Client: The target is pyridoxamine 5'-phosphate oxidase from Streptomyces.

Target sequence: MTAGRLAEMSGAEALWLLEGSARGRLVLLRRGEPVVRPAAHLDARHLVVRAPVQAASVPPAVTYQVDDLPGSAVPGWSITVMGPATEIAEPHEAAHCRRTLDGWVHGPHDTLLRITP

Starting minibinder: SDISEIVDTFKEVLKIVLKEIFSSFNSENEEEVEELIDQAIELFEKKEKITVNDGSFYFKLAIRIV

A model of the two together, with the target as the first chain:
């Protein structure tokens, strides 16, 4: 079975897919163990991610995952990004990001991260 | 070096994430899932550049699943 063969996509195509989607998963390592949290994102070039995590628990680098599974007639895709993460804590910027990202709330924490190269 | 450790960490996370994805549509064939994971790691190693600028880094793997 050769179903599920992989092909690399261009950077421009990856950017379009990220811009056309709104949700993913934030992956961080805590004491060597992966912790996966649902997340929403904005601005595919300089990812702004909203996730139910404590800001103090975020390591210097995190991984963000977005994908769409293959269907019978439509290929799937997967985009995995890892980079430095900083909290967006300035109140005016944070309020703007939250208004732009869906009113998604997941648990007692609500942290905004910027993941950049 | 620190870069080598970061690369190893990205590969580890990538394997975890891709195993979940590939198993979701290939649950009957664990060997095929592992082959796809190996293919993805090979694509990463072959094409991805590590961008480092005074402690900055960025890793990306973007693939189509056909």

All structures and binding changes here are computed predictions rather than measurements.

The first step is p.Arg64Gln. Binder Arg64 pairs its backbone with target Ala7 and forms a salt bridge with target Glu13. What happens?

Consultant: Predicted affinity holds level, so the starting design remains the running best. Gln64 keeps the backbone hydrogen bond and trades the salt bridge for contact with target Pro75, suggesting that the charge is dispensable.

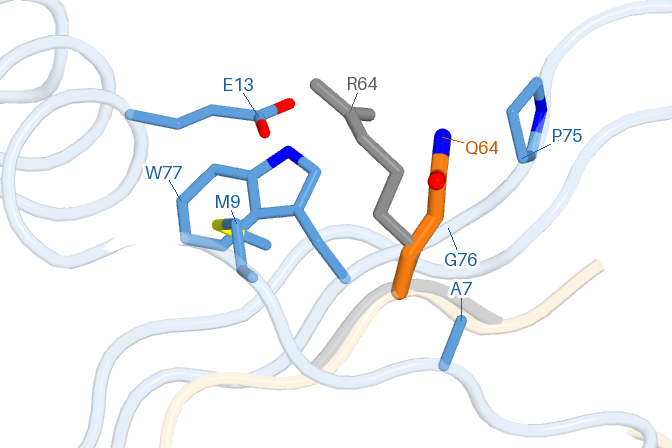
Binder p.Arg64Gln, old side chain gray and new orange, with target Ala7, Glu13 and Pro75 in blue. Here and below, any dashes link polar atoms that lie close in one sampled model; the text follows the consensus of the predictions, so the two can differ.

Client: What about p.Phe10Tyr + p.Ile21Arg + p.Ile63Gly + p.Ile65Leu? Phe10 touches target Thr80 and Met82, Ile21 meets target Asp67, and the strand residues Ile63 and Ile65 both lie against target Leu6.

Consultant: The design ranks far lower. Tyr10 hydrogen-bonds to the backbone of target Ala61, while Arg21 pairs with target Asp67 but approaches the like charge of target Arg25. Gly63 keeps only its backbone bond, and Leu65 loses target Pro70 and Trp77. A more flexible, less well packed strand may contribute, though no substitution is isolated.

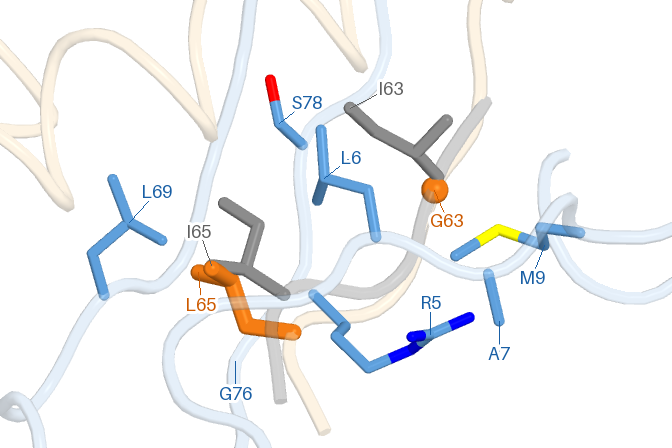
Binder p.Ile63Gly + p.Ile65Leu with target Leu6, Gly76 and Ser78.

Client: Next is p.Ile21Tyr + p.Leu36Glu + p.Arg64Phe + p.Ile65Phe. Leu36 and Ile65 share target Leu6, while Ile21 and Arg64 meet target Asp67 and Glu13, respectively.

Consultant: Predicted affinity falls sharply. The binder cannot be placed reliably, so its new contacts are unknown. A charge beside the hydrophobic target Leu6, or crowding by the new rings, could be responsible.

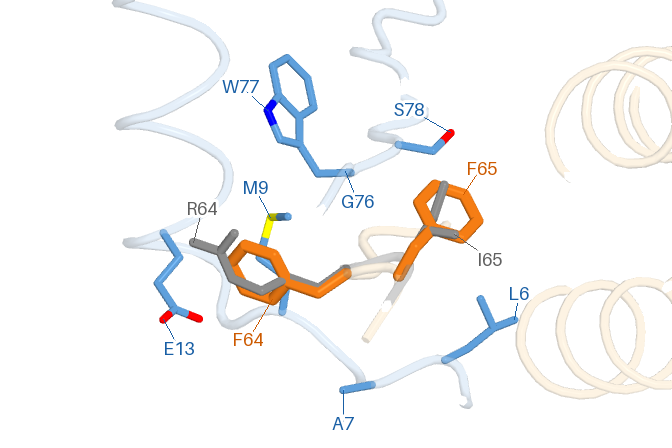
Binder p.Arg64Phe + p.Ile65Phe with target Leu6, Glu13 and Trp77.

Client: And p.Leu43Phe? Leu43, in the binder's second helix, only grazes target Leu6 and Glu8.

Consultant: It ranks about the same. The ring rests against target Leu6, Ala7 and Glu8, but that added contact brings no evident benefit.

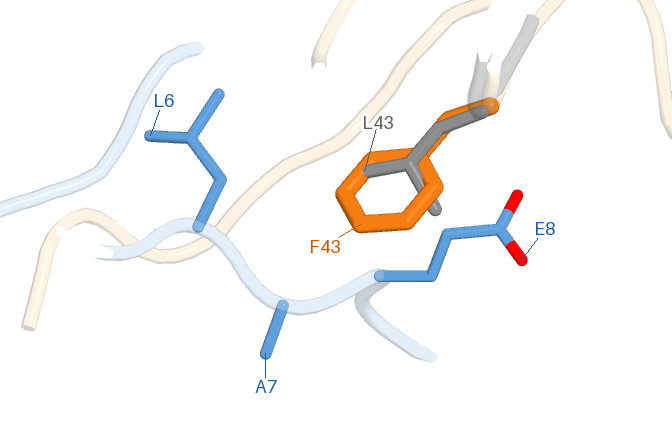
Binder p.Leu43Phe with target Leu6, Ala7 and Glu8.

Client: How does p.Phe25Ser + p.Glu32Ile + p.Phe57Pro + p.Phe59Val fare? In order, the old residues touch target Pro70, Met1, the pair Ala61 and Gly83, and Met82.

Consultant: Predicted affinity is essentially unchanged. Ser25 and Pro57 hardly reach the target, Ile32 still meets target Met1, and Val59 retains both packing and backbone pairing with target Met82. The three rings appear dispensable in this combination.

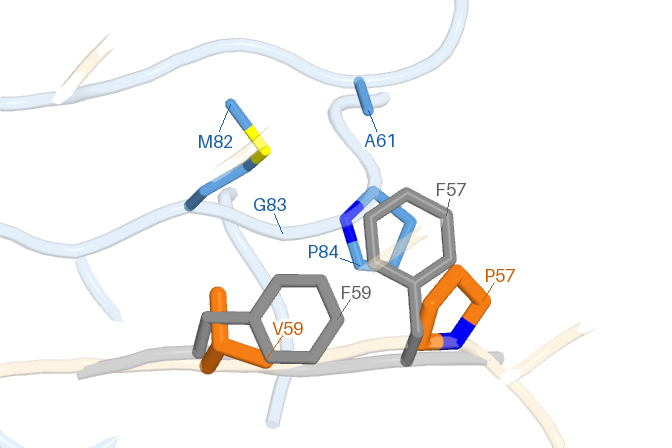
Binder p.Phe57Pro + p.Phe59Val with target Ala61, Met82 and Gly83.

Client: What does p.Glu32Asp do alone? Glu32, in the second helix, lies against target Met1.

Consultant: The ranking stays put. The shorter Asp32 meets target Ala3 instead, so this end of the target chain seems undemanding.

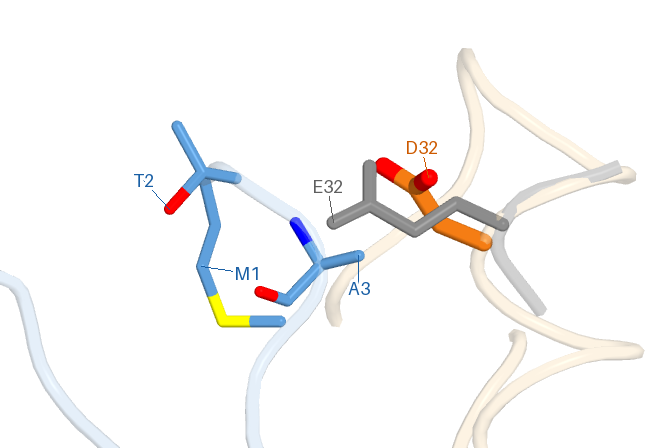
Binder p.Glu32Asp with target Met1, Thr2 and Ala3.

Client: And p.Phe59Tyr? Phe59 meets target Met82 through both backbone and side chain.

Consultant: There is no real change in predicted affinity. Tyr59 loses the packing but keeps the backbone bond. Since valine was also tolerated, strand pairing probably matters more here than the side chain.

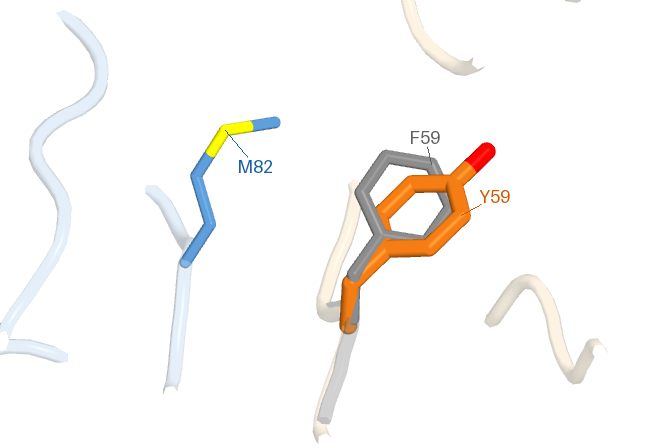
Binder p.Phe59Tyr with target Met82.

Client: The next step is p.Ser56Tyr. Ser56, on the same strand, just brushes target Pro84 and Pro117.

Consultant: It ranks level with the running best. Tyr56 settles against target Pro84. Aromatic rings often suit proline, but this contact may be too peripheral to matter.

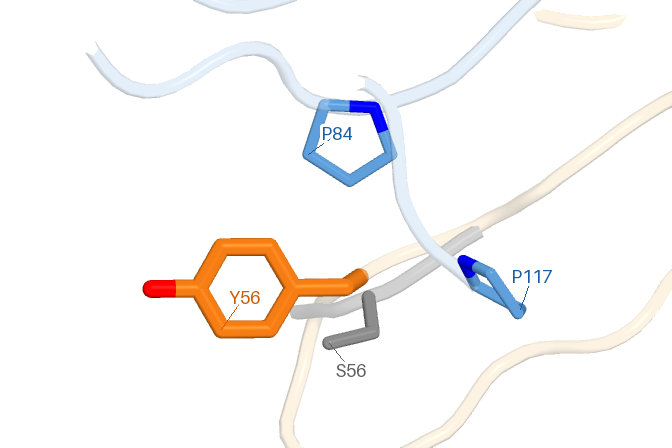
Binder p.Ser56Tyr with target Pro84 and Pro117.

Client: What of p.Leu14Ala + p.Leu18Phe + p.Glu32Asp + p.Leu61Arg? Leu14 rests on target Thr80, whose backbone pairs with binder Leu61. Leu18 grazes target Ser78, and Glu32 touches target Met1.

Consultant: Predicted affinity falls steeply, and no dependable complex emerges. Asp32 was harmless alone, which points to the other three. Replacing those leucines may disturb the hydrophobic packing between the binder's helix and strand.

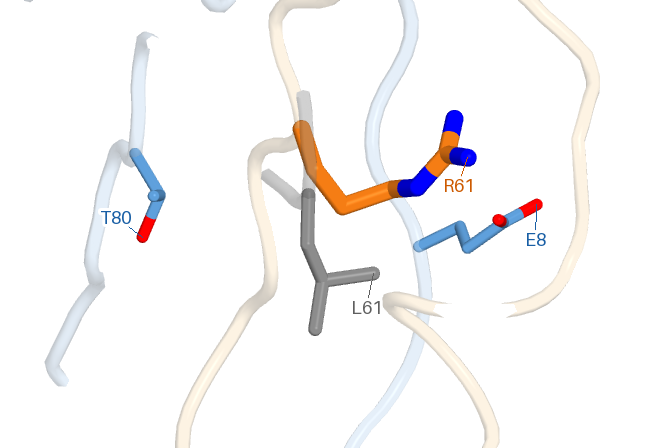
Binder p.Leu61Arg with target Glu8 and Thr80.

Client: Then comes p.Leu43Arg + p.Phe57Tyr + p.Tyr58Arg + p.Lys60Tyr. Leu43 grazes target Leu6, Phe57 touches target Ala61 and Gly83, Tyr58 covers target Val81 and Pro117, and Lys60 also meets that valine.

Consultant: This ranks much lower. Arg43 bonds to the backbone of target Leu6 and Tyr60 touches target Gly11 and Val81, but Tyr57 and Arg58 scarcely make contact. Exchanging a ring for a charge over the nonpolar patch at target Val81 and Pro117 is one plausible cause.

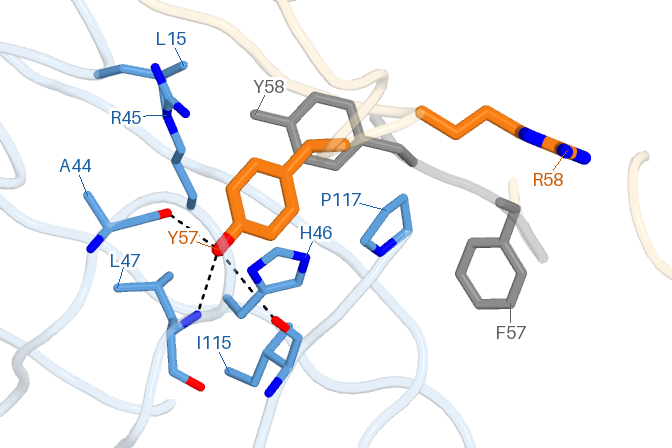
Binder p.Phe57Tyr + p.Tyr58Arg, with the old binder overlaid on the new pose, and target Leu47, Ile115 and Pro117.

Client: What about p.Ile16Met? Ile16, in the first helix, sits against target Pro34.

Consultant: Predicted affinity rises, and this becomes the running best. Met16 touches the same proline, while binder Ile65 loses target Pro70, so the contacts don't explain the gain. Perhaps the flexible, unbranched methionine fits the proline ring better.

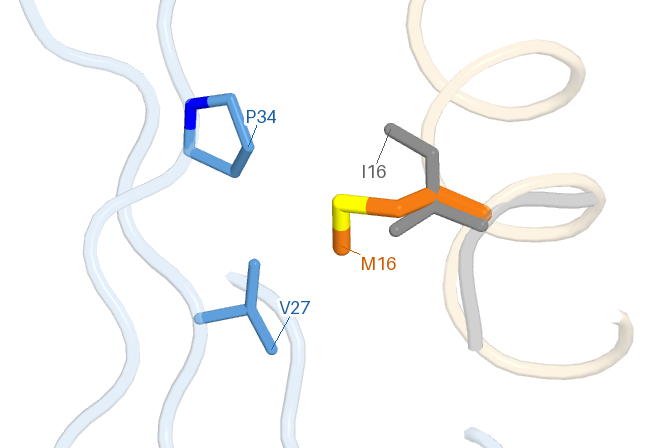
Binder p.Ile16Met with target Val27 and Pro34.

Client: With Met16 in place, what does p.Phe10Tyr + p.Phe57Pro + p.Tyr58Phe + p.Val66Leu do? Phe10 now touches target Met82, which Phe57 only grazes. Tyr58 covers target Val81, Thr116 and Pro117, and Val66 pairs with target Arg5.

Consultant: It ranks higher, and all four substitutions carry forward. Tyr10 adds contact with target Ala61 and a hydrogen bond to the backbone of target Gly83. Pro57 stays marginal, Phe58 covers the same patch, and Leu66 adds a hydrogen bond with target Arg5. Removing a hydroxyl from a largely nonpolar patch may help, but the credit cannot be divided.

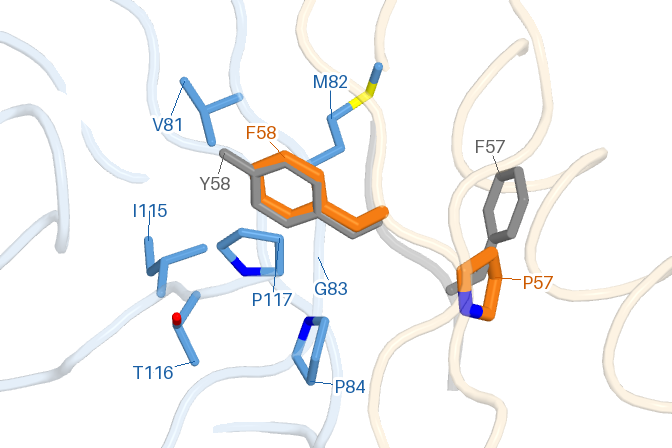
Binder p.Phe57Pro + p.Tyr58Phe with target Val81, Thr116 and Pro117.

Client: Next is p.Ile6Lys + p.Glu32Asp + p.Phe59Val + p.Lys60Leu. Binder Ile6 has no steady target contact, and Glu32 now forms a salt bridge with target Arg5. Phe59 pairs with target Met82, and Lys60 lies on target Ile79 and Val81.

Consultant: Predicted affinity rises, so the running best takes all four. Lys6 makes no lasting contact, Asp32 moves to target Ala3, and Val59 keeps the backbone bond. Leu60 meets the same hydrophobic pair as lysine did, plausibly a better match without the charge, although nothing isolates it. Binder Tyr10 loses its hydrogen bond, which therefore seems inessential.

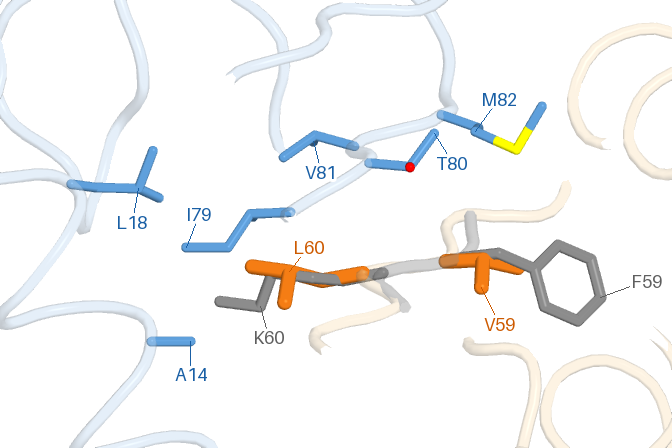
Binder p.Phe59Val + p.Lys60Leu with target Ile79, Val81 and Met82.

Client: And p.Leu36Met + p.Lys47Arg + p.Ile63Leu + p.Arg64Lys? Leu36 touches target Gly4 and Leu6, and Ile63 touches target Leu6 and Ser78. Lys47 and Arg64 form salt bridges with target Glu8 and Glu13, respectively.

Consultant: The ranking hardly moves, so none is kept. Both salt bridges survive, and Met36 still meets target Leu6. Leu63 loses its side-chain contacts but stays paired with target Ser78. Preserving charge and hydrophobic character apparently suffices here.

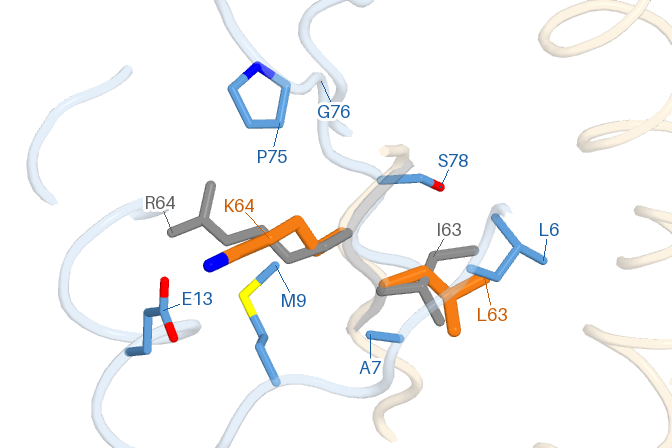
Binder p.Ile63Leu + p.Arg64Lys with target Leu6, Glu13 and Ser78.

Client: What about p.Asp32Val + p.Phe58Tyr + p.Ile63Gly + p.Ile65Leu? Asp32 touches target Ala3, and Phe58 covers target Val81 and Ile115 through Pro117. Both binder isoleucines meet target Leu6, with Ile65 also reaching target Pro70 and Trp77.

Consultant: Predicted affinity falls a long way. Val32 and Tyr58 make only glancing contact, Gly63 retains just its backbone bond, and Leu65 exchanges target Pro70 and Trp77 for Leu69. The Gly63 and Leu65 pair has now accompanied two large falls. Because Leu63 lost packing without penalty, glycine's flexibility may be the greater problem.

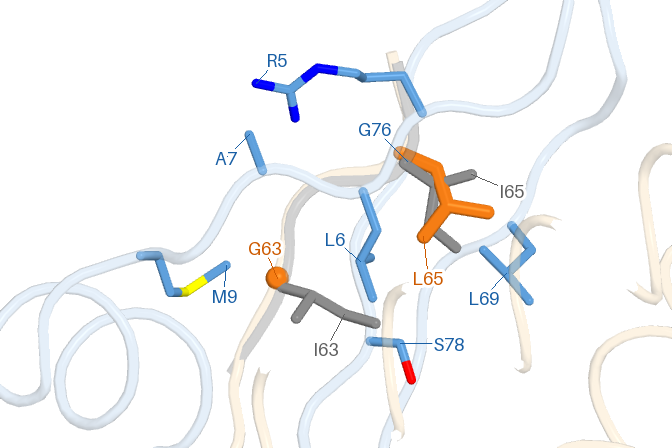
Binder p.Ile63Gly + p.Ile65Leu with target Leu6, Leu69 and Ser78.

Client: How about p.Ala40Gly? Ala40, in the second helix, only brushes target Leu6.

Consultant: It ranks about level and is not kept. Gly40 is just as marginal, so the methyl group probably contributes little.

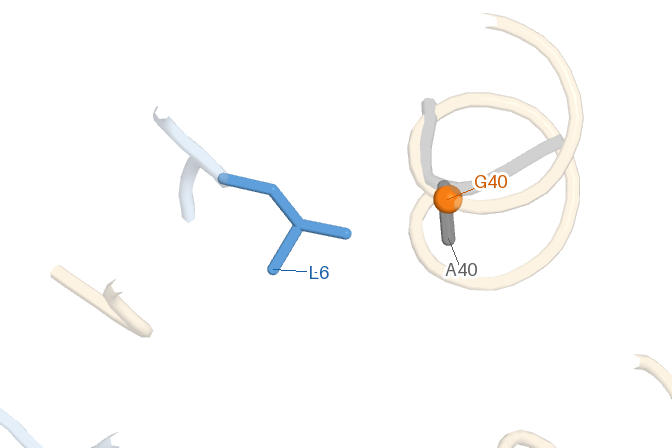
Binder p.Ala40Gly with target Leu6.

Client: The next step is p.Ile21Leu + p.Phe44Leu + p.Pro57Ala + p.Leu66Ile. Ile21 touches target Gln65 and Asp67, Phe44 and Pro57 graze target Met82, and Leu66 lies along target Arg5.

Consultant: The design ranks far lower. Leu21 trades target Gln65 for Leu69, Leu44 and Ala57 remain peripheral, and Ile66 keeps its backbone bond but loses its packing. These modest shifts don't fully explain the fall; the binder's internal packing may also suffer.

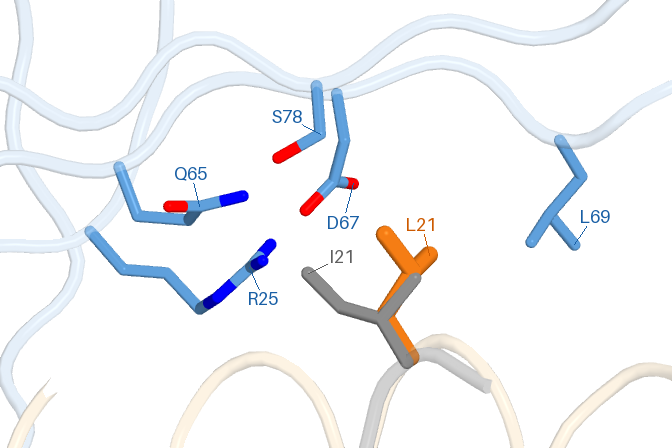
Binder p.Ile21Leu with target Gln65, Asp67 and Leu69.

Client: And p.Asp32Met + p.Leu36Tyr + p.Phe58Tyr + p.Leu61Met? Asp32 touches target Ala3, Leu36 meets target Gly4 and Leu6, Phe58 covers the patch around target Pro117, and Leu61 pairs with target Thr80.

Consultant: Predicted affinity falls sharply despite new contacts. Met32 spreads over target Met1 through Ala3, Tyr36 bonds to the backbone of target Gly4, and Met61 stays paired. Tyr58 bonds to the backbones of target Ala44 and Leu47 but loses target Ile115. Both returns to Tyr58 accompany large falls, hinting that its hydroxyl is costly to accommodate, though it never changes alone.

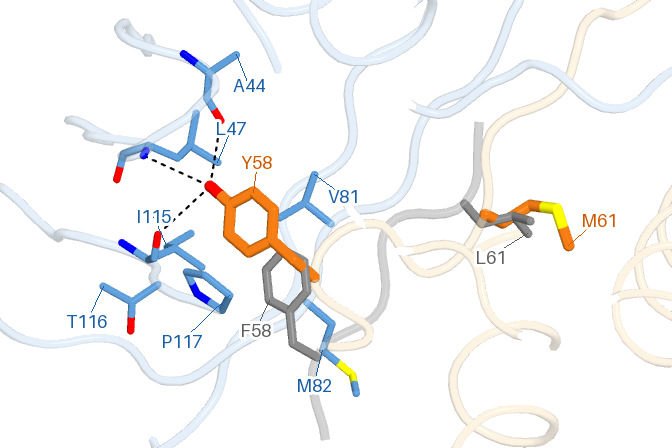
Binder p.Phe58Tyr + p.Leu61Met with target Ala44, Leu47, Val81 and Ile115.

Client: What does p.Arg64Asn do? Arg64 pairs with target Ala7, touches target Met9 and forms its salt bridge with target Glu13.

Consultant: Predicted affinity stays about the same, and Arg64 remains. Asn64 gives up only the salt bridge. As with glutamine, the backbone pairing seems to be enough.

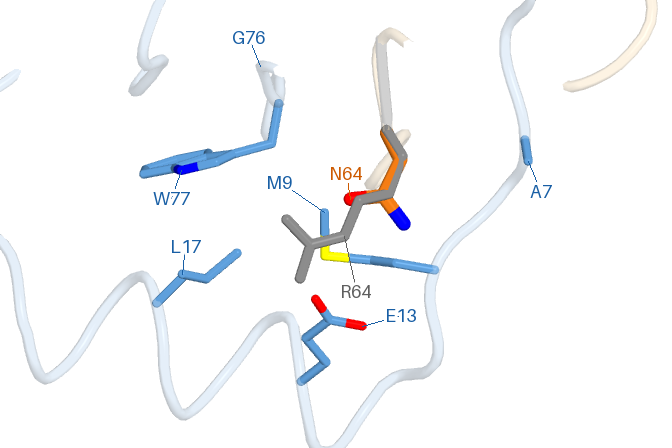
Binder p.Arg64Asn with target Ala7, Met9 and Glu13.

Client: Which design is best overall?

Consultant: It is the one carrying p.Ile6Lys + p.Phe10Tyr + p.Ile16Met + p.Glu32Asp + p.Phe57Pro + p.Tyr58Phe + p.Phe59Val + p.Lys60Leu + p.Val66Leu. It ranks far higher than the start, with a confidently predicted interface.

Final sequence: SDISEKVDTYKEVLKMVLKEIFSSFNSENEEDVEELIDQAIELFEKKEKITVNDGSPFVLLAIRIL

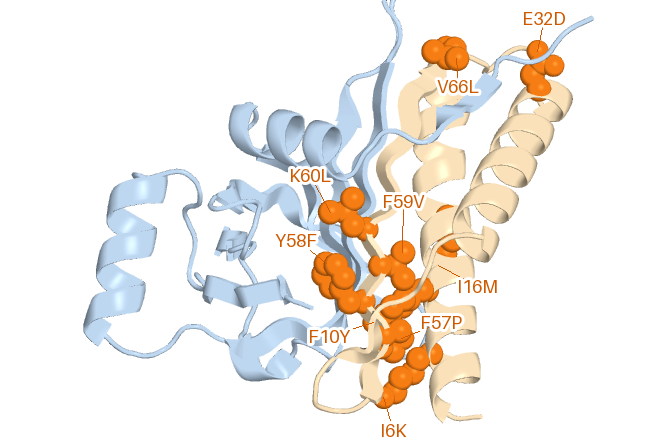
The whole final complex, target pale blue and binder pale orange, with side chains that differ from the start as orange spheres.

Client: So what does this target want from a binder?

Consultant: The predictions favor a binder strand whose positions 59, 61, 63 and 65 pair with the backbones of target Met82, Thr80, Ser78 and Gly76, while positions 62, 64 and 66 pair with target Met9, Ala7 and Arg5.

Around that strand they favor hydrophobic side chains: binder Phe58 over target Val81 and Pro117, Leu60 on target Ile79 and Val81, and Phe22, Leu36, Ile63 and Ile65 around target Leu6. In the first helix, Met16 against target Pro34 is the only gain traced to a single substitution. Binder positions 32, 59 and 64 tolerate variety, and extra rings at 43 or 56 add nothing evident.

The warnings come from combined substitutions, so each is tentative. In the binder, the predictions disfavor Gly63 together with Leu65, tyrosine or arginine at 58, a charge at 36 or 61, and replacing Ile21. They favor an intact strand with well-fitted nonpolar packing over simply adding contacts.